Engineer: The target is acyl carrier protein, and the site mixes exposed hydrophobic side chains with acidic ones. How does a minibinder cover a greasy surface with so much charge beside it?

The target sequence is: MRHEWGQQPVIPVAGSRRKHGPADFTFAWRCTVDVYERVKRIIVDQLGVDEAKVTPEARFRQDLEADSLDLVELIMAFEEEFGGEISDEDAQKITSVGEAVNYLQSHMKE

The starting binder is: MSSREELFKIFLKAIRRMVDRYFGKYDDGPDLLRRFEEIARRAPNPDVFLFRFMRLIERELKRQGGKPPPDMREMMKIFYRHYEKIWRAR

Co-folded model of the target and the binder:
């Protein structure tokens, strides 16, 4: 479907005062939060873990119980979501959720 | 001849069957076989083997417009286990 994307709901309830800060400051903050939320969604979907366990400090193997196949599939899912390529050397360095977010923020294409 | 070498030969035959089954219809099937075998020979550890091997499968399936085989996850578990056994025996 769909041709009606321009009318997506806005959440004006934050209008207790004003929308989030200036456009340049809000953009940088939203980009960081957006990457973390997208990474968390992928992890929850792929591993079936409790969302509350997916913290920046969580380690894929030790805390989220991912095996080696799970990790490869996660890396490839990150590549597909963010449009980049992760080398095997870099993939070996990505051992926690926070490391994944930091890597993807640094190498993500707009 | 060592049992590690015999296990590795058996593993290479399994790789060949996988390539013939999923990629043997295409002109570059023999080149793909060499690339898969090179990953098995050169990977520094089982996790890098798995990453490179699965990445090559996904890229070639995407390039050819194919779908992942329905048994790919189970097949990769078996290949990982075999490679790990060979790697530990070195």

Analyst: Every structure and outcome here is computed from a model of the interface, and none is measured.

Engineer: Take p.Asp47Ser+p.Arg73Trp. Binder Asp47 pairs with target Arg61 and hydrogen-bonds to Ser68; binder Arg73 touches target Leu69 and forms salt bridges with Asp70 and Glu73. Suppose I claim this variant binds better. Do you agree?

Analyst: I disagree; predicted binding is far worse. No reliable pose emerges. Lost charge pairing may be responsible, but the replacements aren't separated.

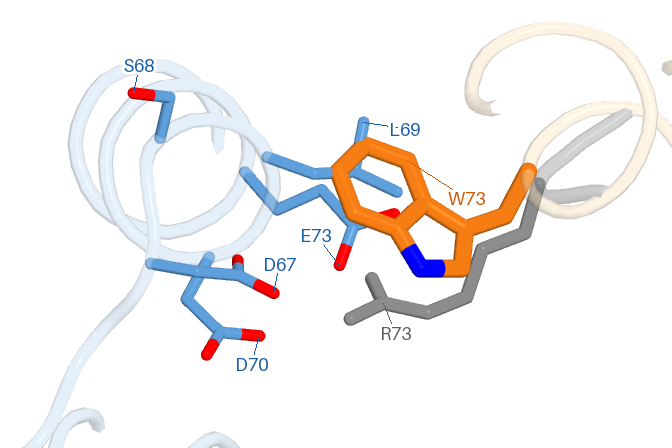
Binder p.Arg73Trp, overlaid on the parent's pose, with the old side chain gray, the new orange, and target Leu69, Asp70 and Glu73 blue. Dashes in these pictures mark polar contacts in a single prediction; the discussion ignores those that don't recur across predictions.

Engineer: Binder Met54 rests against target Leu69, Val72 and Met76. Does p.Met54Lys improve on the parent, our best design so far?

Analyst: No; modelled binding is about equal, so methionine stays. Lysine touches target Val72, Glu73 and Met76, while binder Glu58 leaves Met76. Its long carbon chain probably substitutes for methionine's.

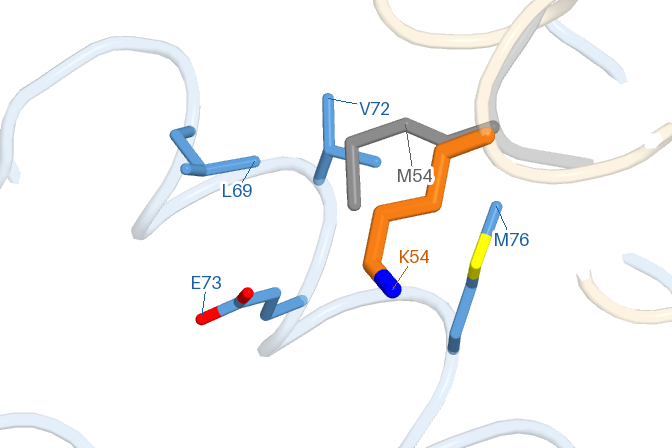
Binder p.Met54Lys beside target Leu69, Val72, Glu73 and Met76.

Engineer: Binder Arg52 pairs with target Asp88, and binder Arg55 with target Glu79, also hydrogen-bonding to the Ile86 backbone. Does p.Arg52His+p.Arg55Glu gain or lose affinity?

Analyst: It loses a great deal of predicted affinity, and its placement is uncertain. Removing two positive charges and adding a negative one likely suits this acidic patch poorly.

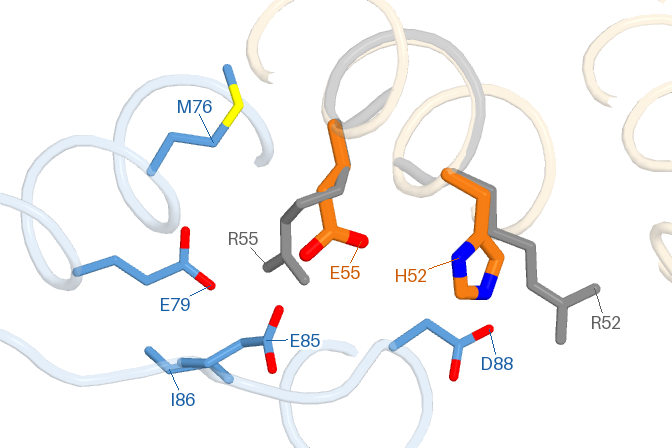
Binder p.Arg52His+p.Arg55Glu, overlaid on the parent's pose, near target Glu79, Ile86 and Asp88.

Engineer: Rate p.Arg73Gln alone, replacing the arginine that bridges target Asp70 and Glu73: helps, hurts or neutral?

Analyst: It hurts in the prediction, leaving no dependable pose. Glutamine is polar but uncharged, suggesting that the charge matters.

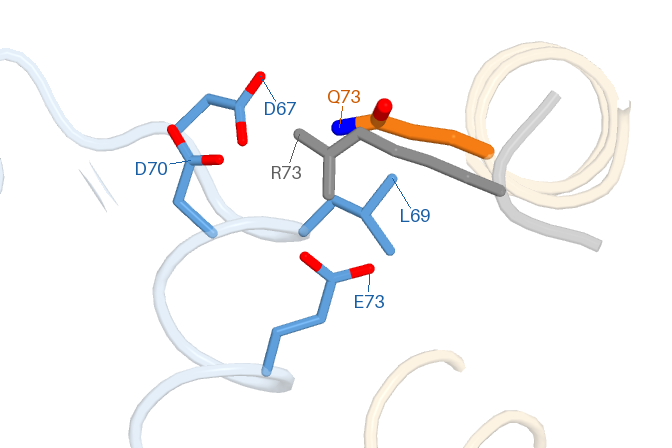
Binder p.Arg73Gln near target Leu69, Asp70 and Glu73.

Engineer: Next, p.Arg55Lys changes the partner of target Glu79 and Ile86. I claim it binds better. Agreed?

Analyst: Agreed, it is predicted to bind better and becomes the parent. Lysine keeps both interactions and adds packing against target Met76, while binder Lys62 gains a salt bridge to target Glu80. The slimmer cation may fit more comfortably.

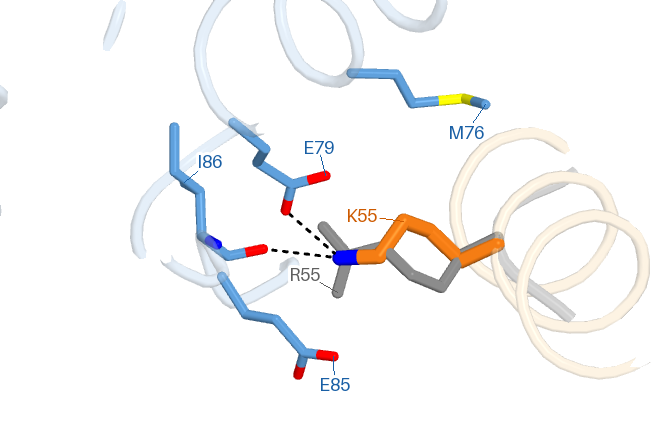
Binder p.Arg55Lys beside target Met76, Glu79 and Ile86.

Engineer: Binder Phe51 touches target Val72, Ile75, Ser87, Asp88 and Ala91; binder Gly66, in a loop, has no steady contact. Is p.Phe51Leu+p.Gly66Leu an improvement?

Analyst: Yes, a predicted improvement, and both carry forward. Leu51 sits against target Val72 and Ile75, Leu66 makes no lasting contact, and binder Arg52 adds packing against target Asp88. Leucine may fit that patch better than a ring, though the loop replacement could contribute.

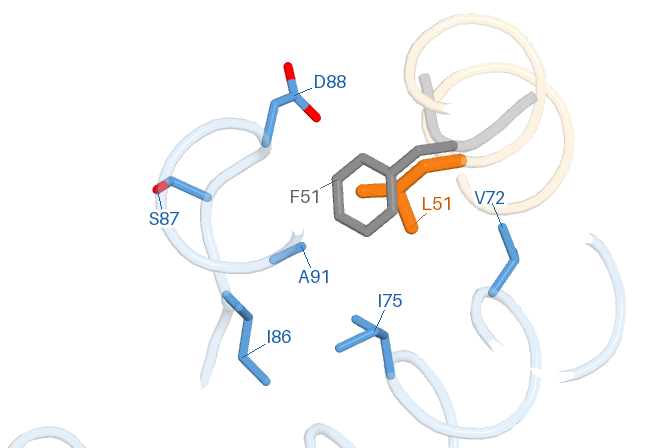
Binder p.Phe51Leu near target Val72, Ile75, Asp88 and Ala91.

Engineer: Binder Glu58 touches target Met76 and lies near the like-charged Glu80; binder Arg73 still has its two salt bridges. What does p.Glu58Gln+p.Arg73Ala do to affinity?

Analyst: Computed affinity falls. Gln58 retains target Met76, but Ala73 only grazes target Leu69. The lost bridges probably outweigh any relief from repulsion, consistent with the earlier glutamine at 73.

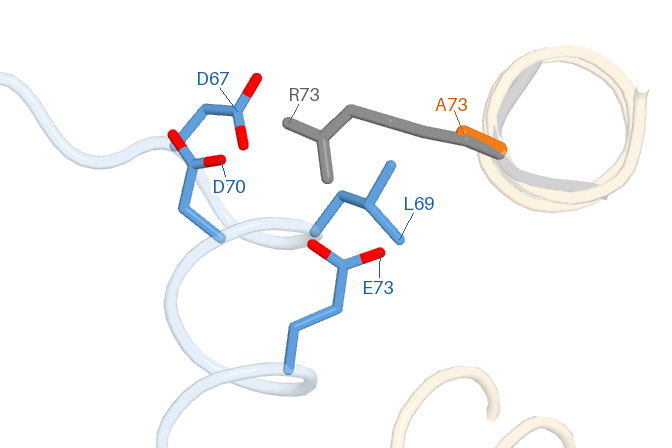
Binder p.Arg73Ala near target Leu69, Asp70 and Glu73.

Engineer: Binder Leu51 covers target Val72 and Ile75, and binder Met54 now touches target Leu69, Val72, Glu73 and Met76. How do you rate p.Leu51Gln+p.Met54Ala?

Analyst: It hurts predicted binding badly, with no trustworthy pose. Making one side chain polar and shortening the other plausibly dismantles the hydrophobic centre.

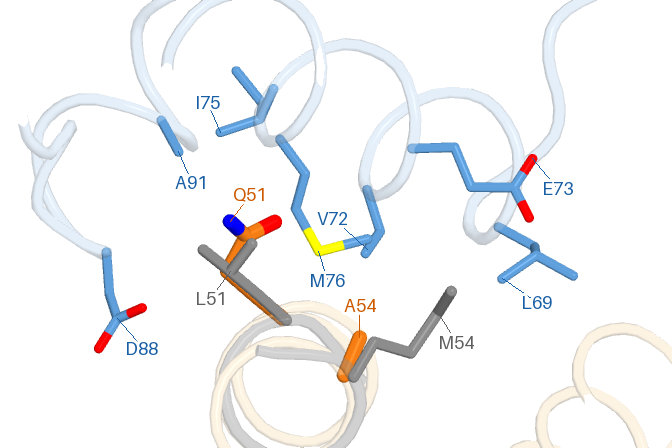
Binder p.Leu51Gln+p.Met54Ala near target Leu69, Val72, Ile75 and Met76.

Engineer: Then take p.Met54Gly alone, at that same methionine over target Leu69 and Val72. Would you agree that it binds better?

Analyst: No; it is expected to bind worse. Glycine just brushes target Met76, while the binder's own Met76 meets target Leu69. Lost packing is a likely cause, and glycine may also loosen the helix.

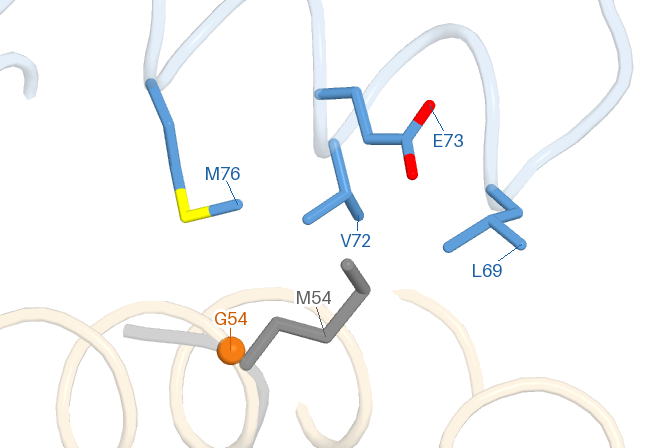
Binder p.Met54Gly beside target Leu69, Val72, Glu73 and Met76.

Engineer: Binder Lys77, like Met54, leans on target Leu69. Does p.Met54Gln+p.Lys77Arg improve binding?

Analyst: No, it is a large predicted regression. Gln54 keeps only target Val72 and Met76, while binder Arg77 and Met76 touch target Leu69. Binder Glu58 no longer lies near target Glu80. An amide on hydrophobic surface may be costly, but this step isolates neither replacement.

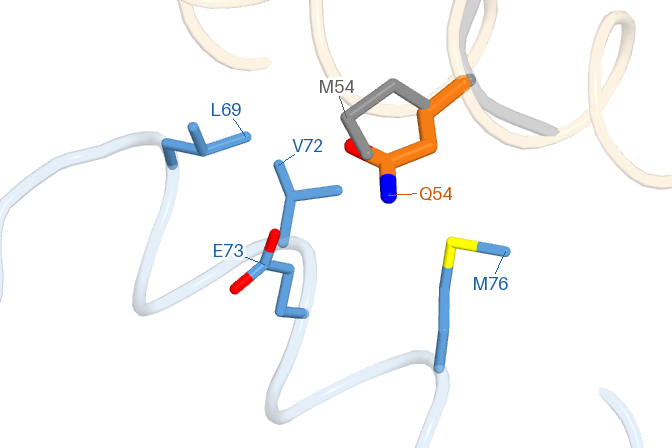
Binder p.Met54Gln, with the parent overlaid on the new pose, near target Leu69, Val72 and Met76.

Engineer: Binder Tyr80 lies against target Ser68 and hydrogen-bonds to it. Does p.Tyr80Gln gain or lose affinity?

Analyst: It loses affinity in the model. Glutamine keeps the hydrogen bond but not the packing, so the ring may matter. The loss comes despite binder Arg73 gaining a bridge to target Asp67 and binder Glu58 leaving target Glu80.

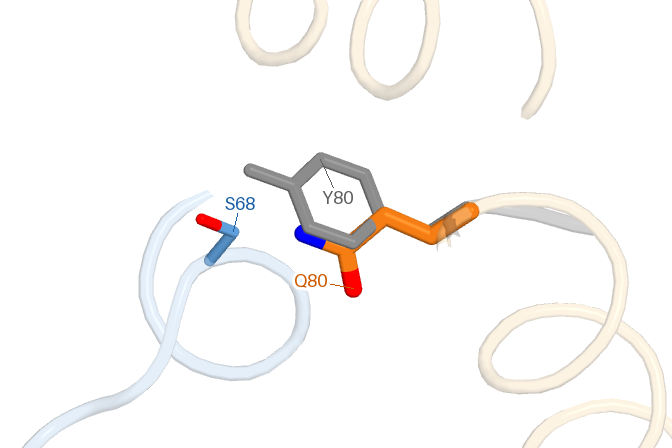
Binder p.Tyr80Gln beside target Ser68.

Engineer: Binder Arg59 pairs with target Glu85. Rate p.Arg59Ile+p.Tyr80Gln, which also changes that tyrosine against target Ser68.

Analyst: It hurts predicted binding. Ile59 has no stable contact, and Gln80 only skims target Ser68 and Leu69, although binder Met76 reaches Leu69. Since the glutamine alone is unfavourable, the lost bridge's cost is unclear.

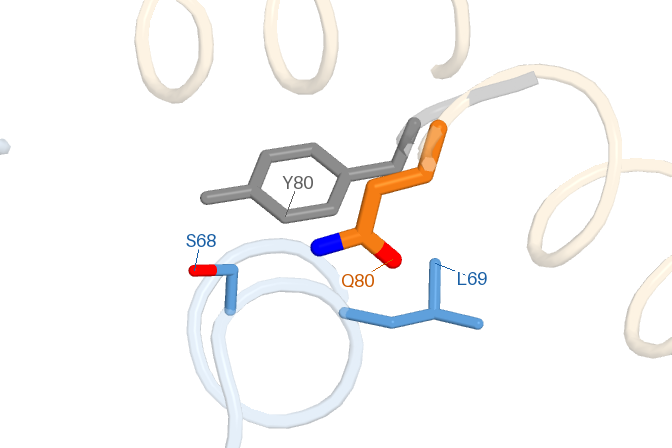
Binder p.Tyr80Gln near target Ser68 and Leu69.

Engineer: Consider p.Ser2Pro+p.Tyr80His. Binder Ser2 is a loop residue without steady contact, and Tyr80 still meets target Ser68. I claim better binding. Agree or disagree?

Analyst: I agree; predicted binding improves, and both join the parent. Pro2 finds no steady partner, and His80 lightly touches target Ser68. Binder Glu58 leaves target Glu80, but binder Arg59 loses target Glu85. These contacts don't readily explain the gain.

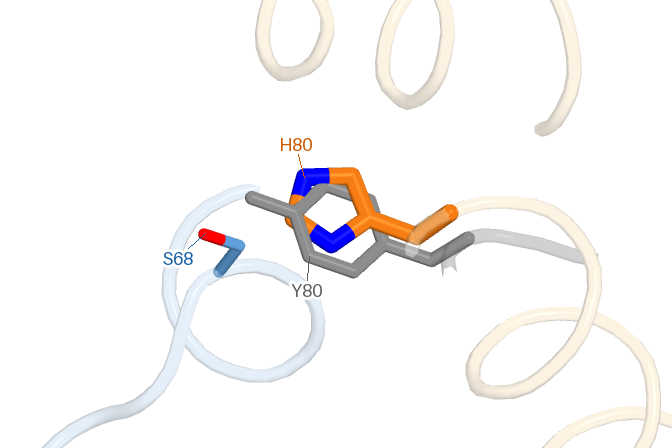
Binder p.Tyr80His beside target Ser68.

Engineer: Binder Asp47 still has its salt bridge to target Arg61 and hydrogen bond to Ser68. Is p.Asp47Phe an improvement?

Analyst: Yes, a computed improvement, and it is kept. Phenylalanine trades those polar links for packing against target Leu71, Val72, Ala91 and Gln92. Burying more hydrophobic surface probably repays the loss.

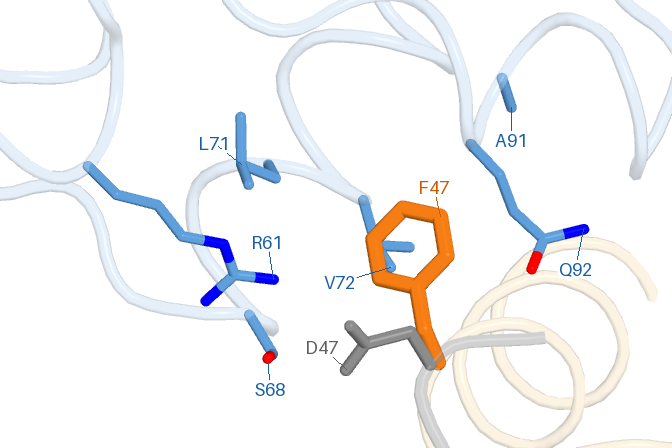
Binder p.Asp47Phe among target Arg61, Ser68, Leu71, Val72, Ala91 and Gln92.

Engineer: Binder Lys55 engages target Met76, Glu79 and the Ile86 backbone. Which way does p.Lys55Thr move affinity?

Analyst: Sharply down, by prediction. Threonine scarcely reaches target Met76, and binder Lys62 loses its bridge to target Glu80. The position appears to need the reach and charge that lysine and arginine share.

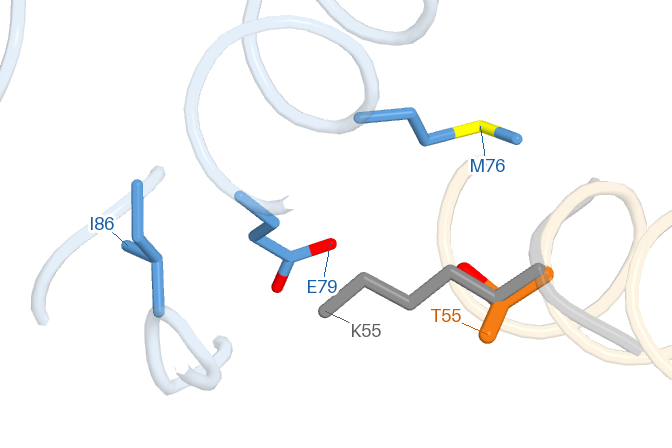
Binder p.Lys55Thr near target Met76, Glu79 and Ile86.

Engineer: Binder Glu58 touches target Met76, and binder Lys77 touches target Leu69. Is p.Glu58His+p.Lys77Arg helpful, harmful or neutral?

Analyst: Helpful in the prediction, and it becomes the parent. His58 keeps target Met76; Arg77 keeps target Leu69 and adds salt bridges to Asp67 and Asp70. Binder Met54 loses target Met76, and binder Lys62 loses target Glu80. The new bridges or the removed acid could explain the gain. Arg77 forms no such bridges alongside Gln54, so context seems important.

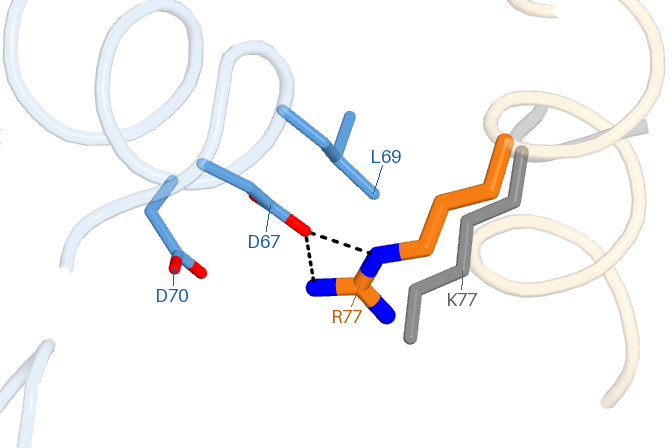
Binder p.Lys77Arg beside target Asp67, Leu69 and Asp70.

Engineer: Binder Leu51 now touches target Val72, Ile75 and Asp88, and binder Met54 touches target Leu69, Val72 and Glu73. Say p.Leu51Met+p.Met54Lys binds better. Agreed?

Analyst: No; modelled binding is worse. Met51 meets target Val72, Asp88 and Ala91, and Lys54 meets target Val72, Glu73 and Met76. Lysine alone is neutral in the starting design, so losing target Ile75 is a plausible cause, though the parent differs.

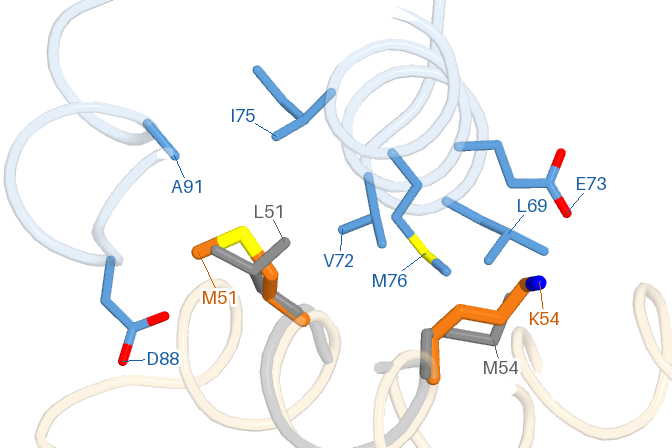
Binder p.Leu51Met+p.Met54Lys near target Leu69, Val72, Ile75 and Met76.

Engineer: Which design comes out best overall?

Analyst: The one carrying p.Ser2Pro+p.Asp47Phe+p.Phe51Leu+p.Arg55Lys+p.Glu58His+p.Gly66Leu+p.Lys77Arg+p.Tyr80His, which is predicted to bind far better than the start, with a confidently modelled interface.

Its sequence is: MPSREELFKIFLKAIRRMVDRYFGKYDDGPDLLRRFEEIARRAPNPFVFLLRFMKLIHRELKRQGLKPPPDMREMMRIFHRHYEKIWRAR

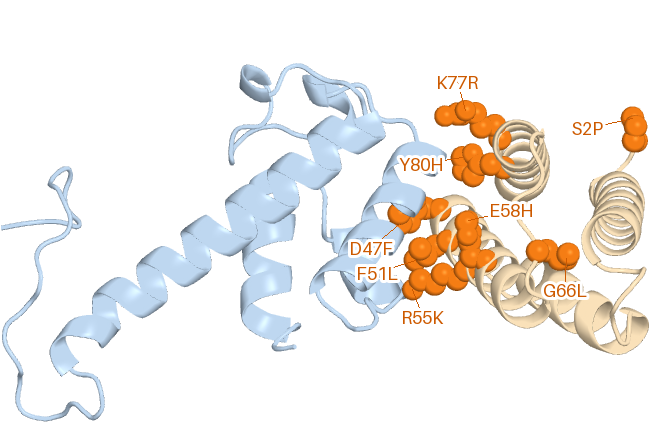
The final complex, with the target pale blue, the binder pale orange and side chains that differ from the start as orange spheres.

Engineer: What does this target want from a binder?

Analyst: The predictions favor a hydrophobic centre flanked by positive charges. On the binder's third helix, Phe47, Leu50, Leu51 and Met54 cover target Leu69, Leu71, Val72 and Ile75. They favor an aromatic ring over an acid at 47 and a long carbon chain at 54; leucine looks best at 51, though it is never isolated.

Around that centre, they favor long cations: binder Arg52 for target Asp88, Lys55 for target Glu79, and the fourth helix's Arg73 and Arg77 for target Asp67, Asp70 and Glu73. At binder position 80, designs with a ring fare better than those with glutamine. They weigh against stripping the side chain from 54, putting amides in the hydrophobic centre, and removing the positive charge at 55 or 73.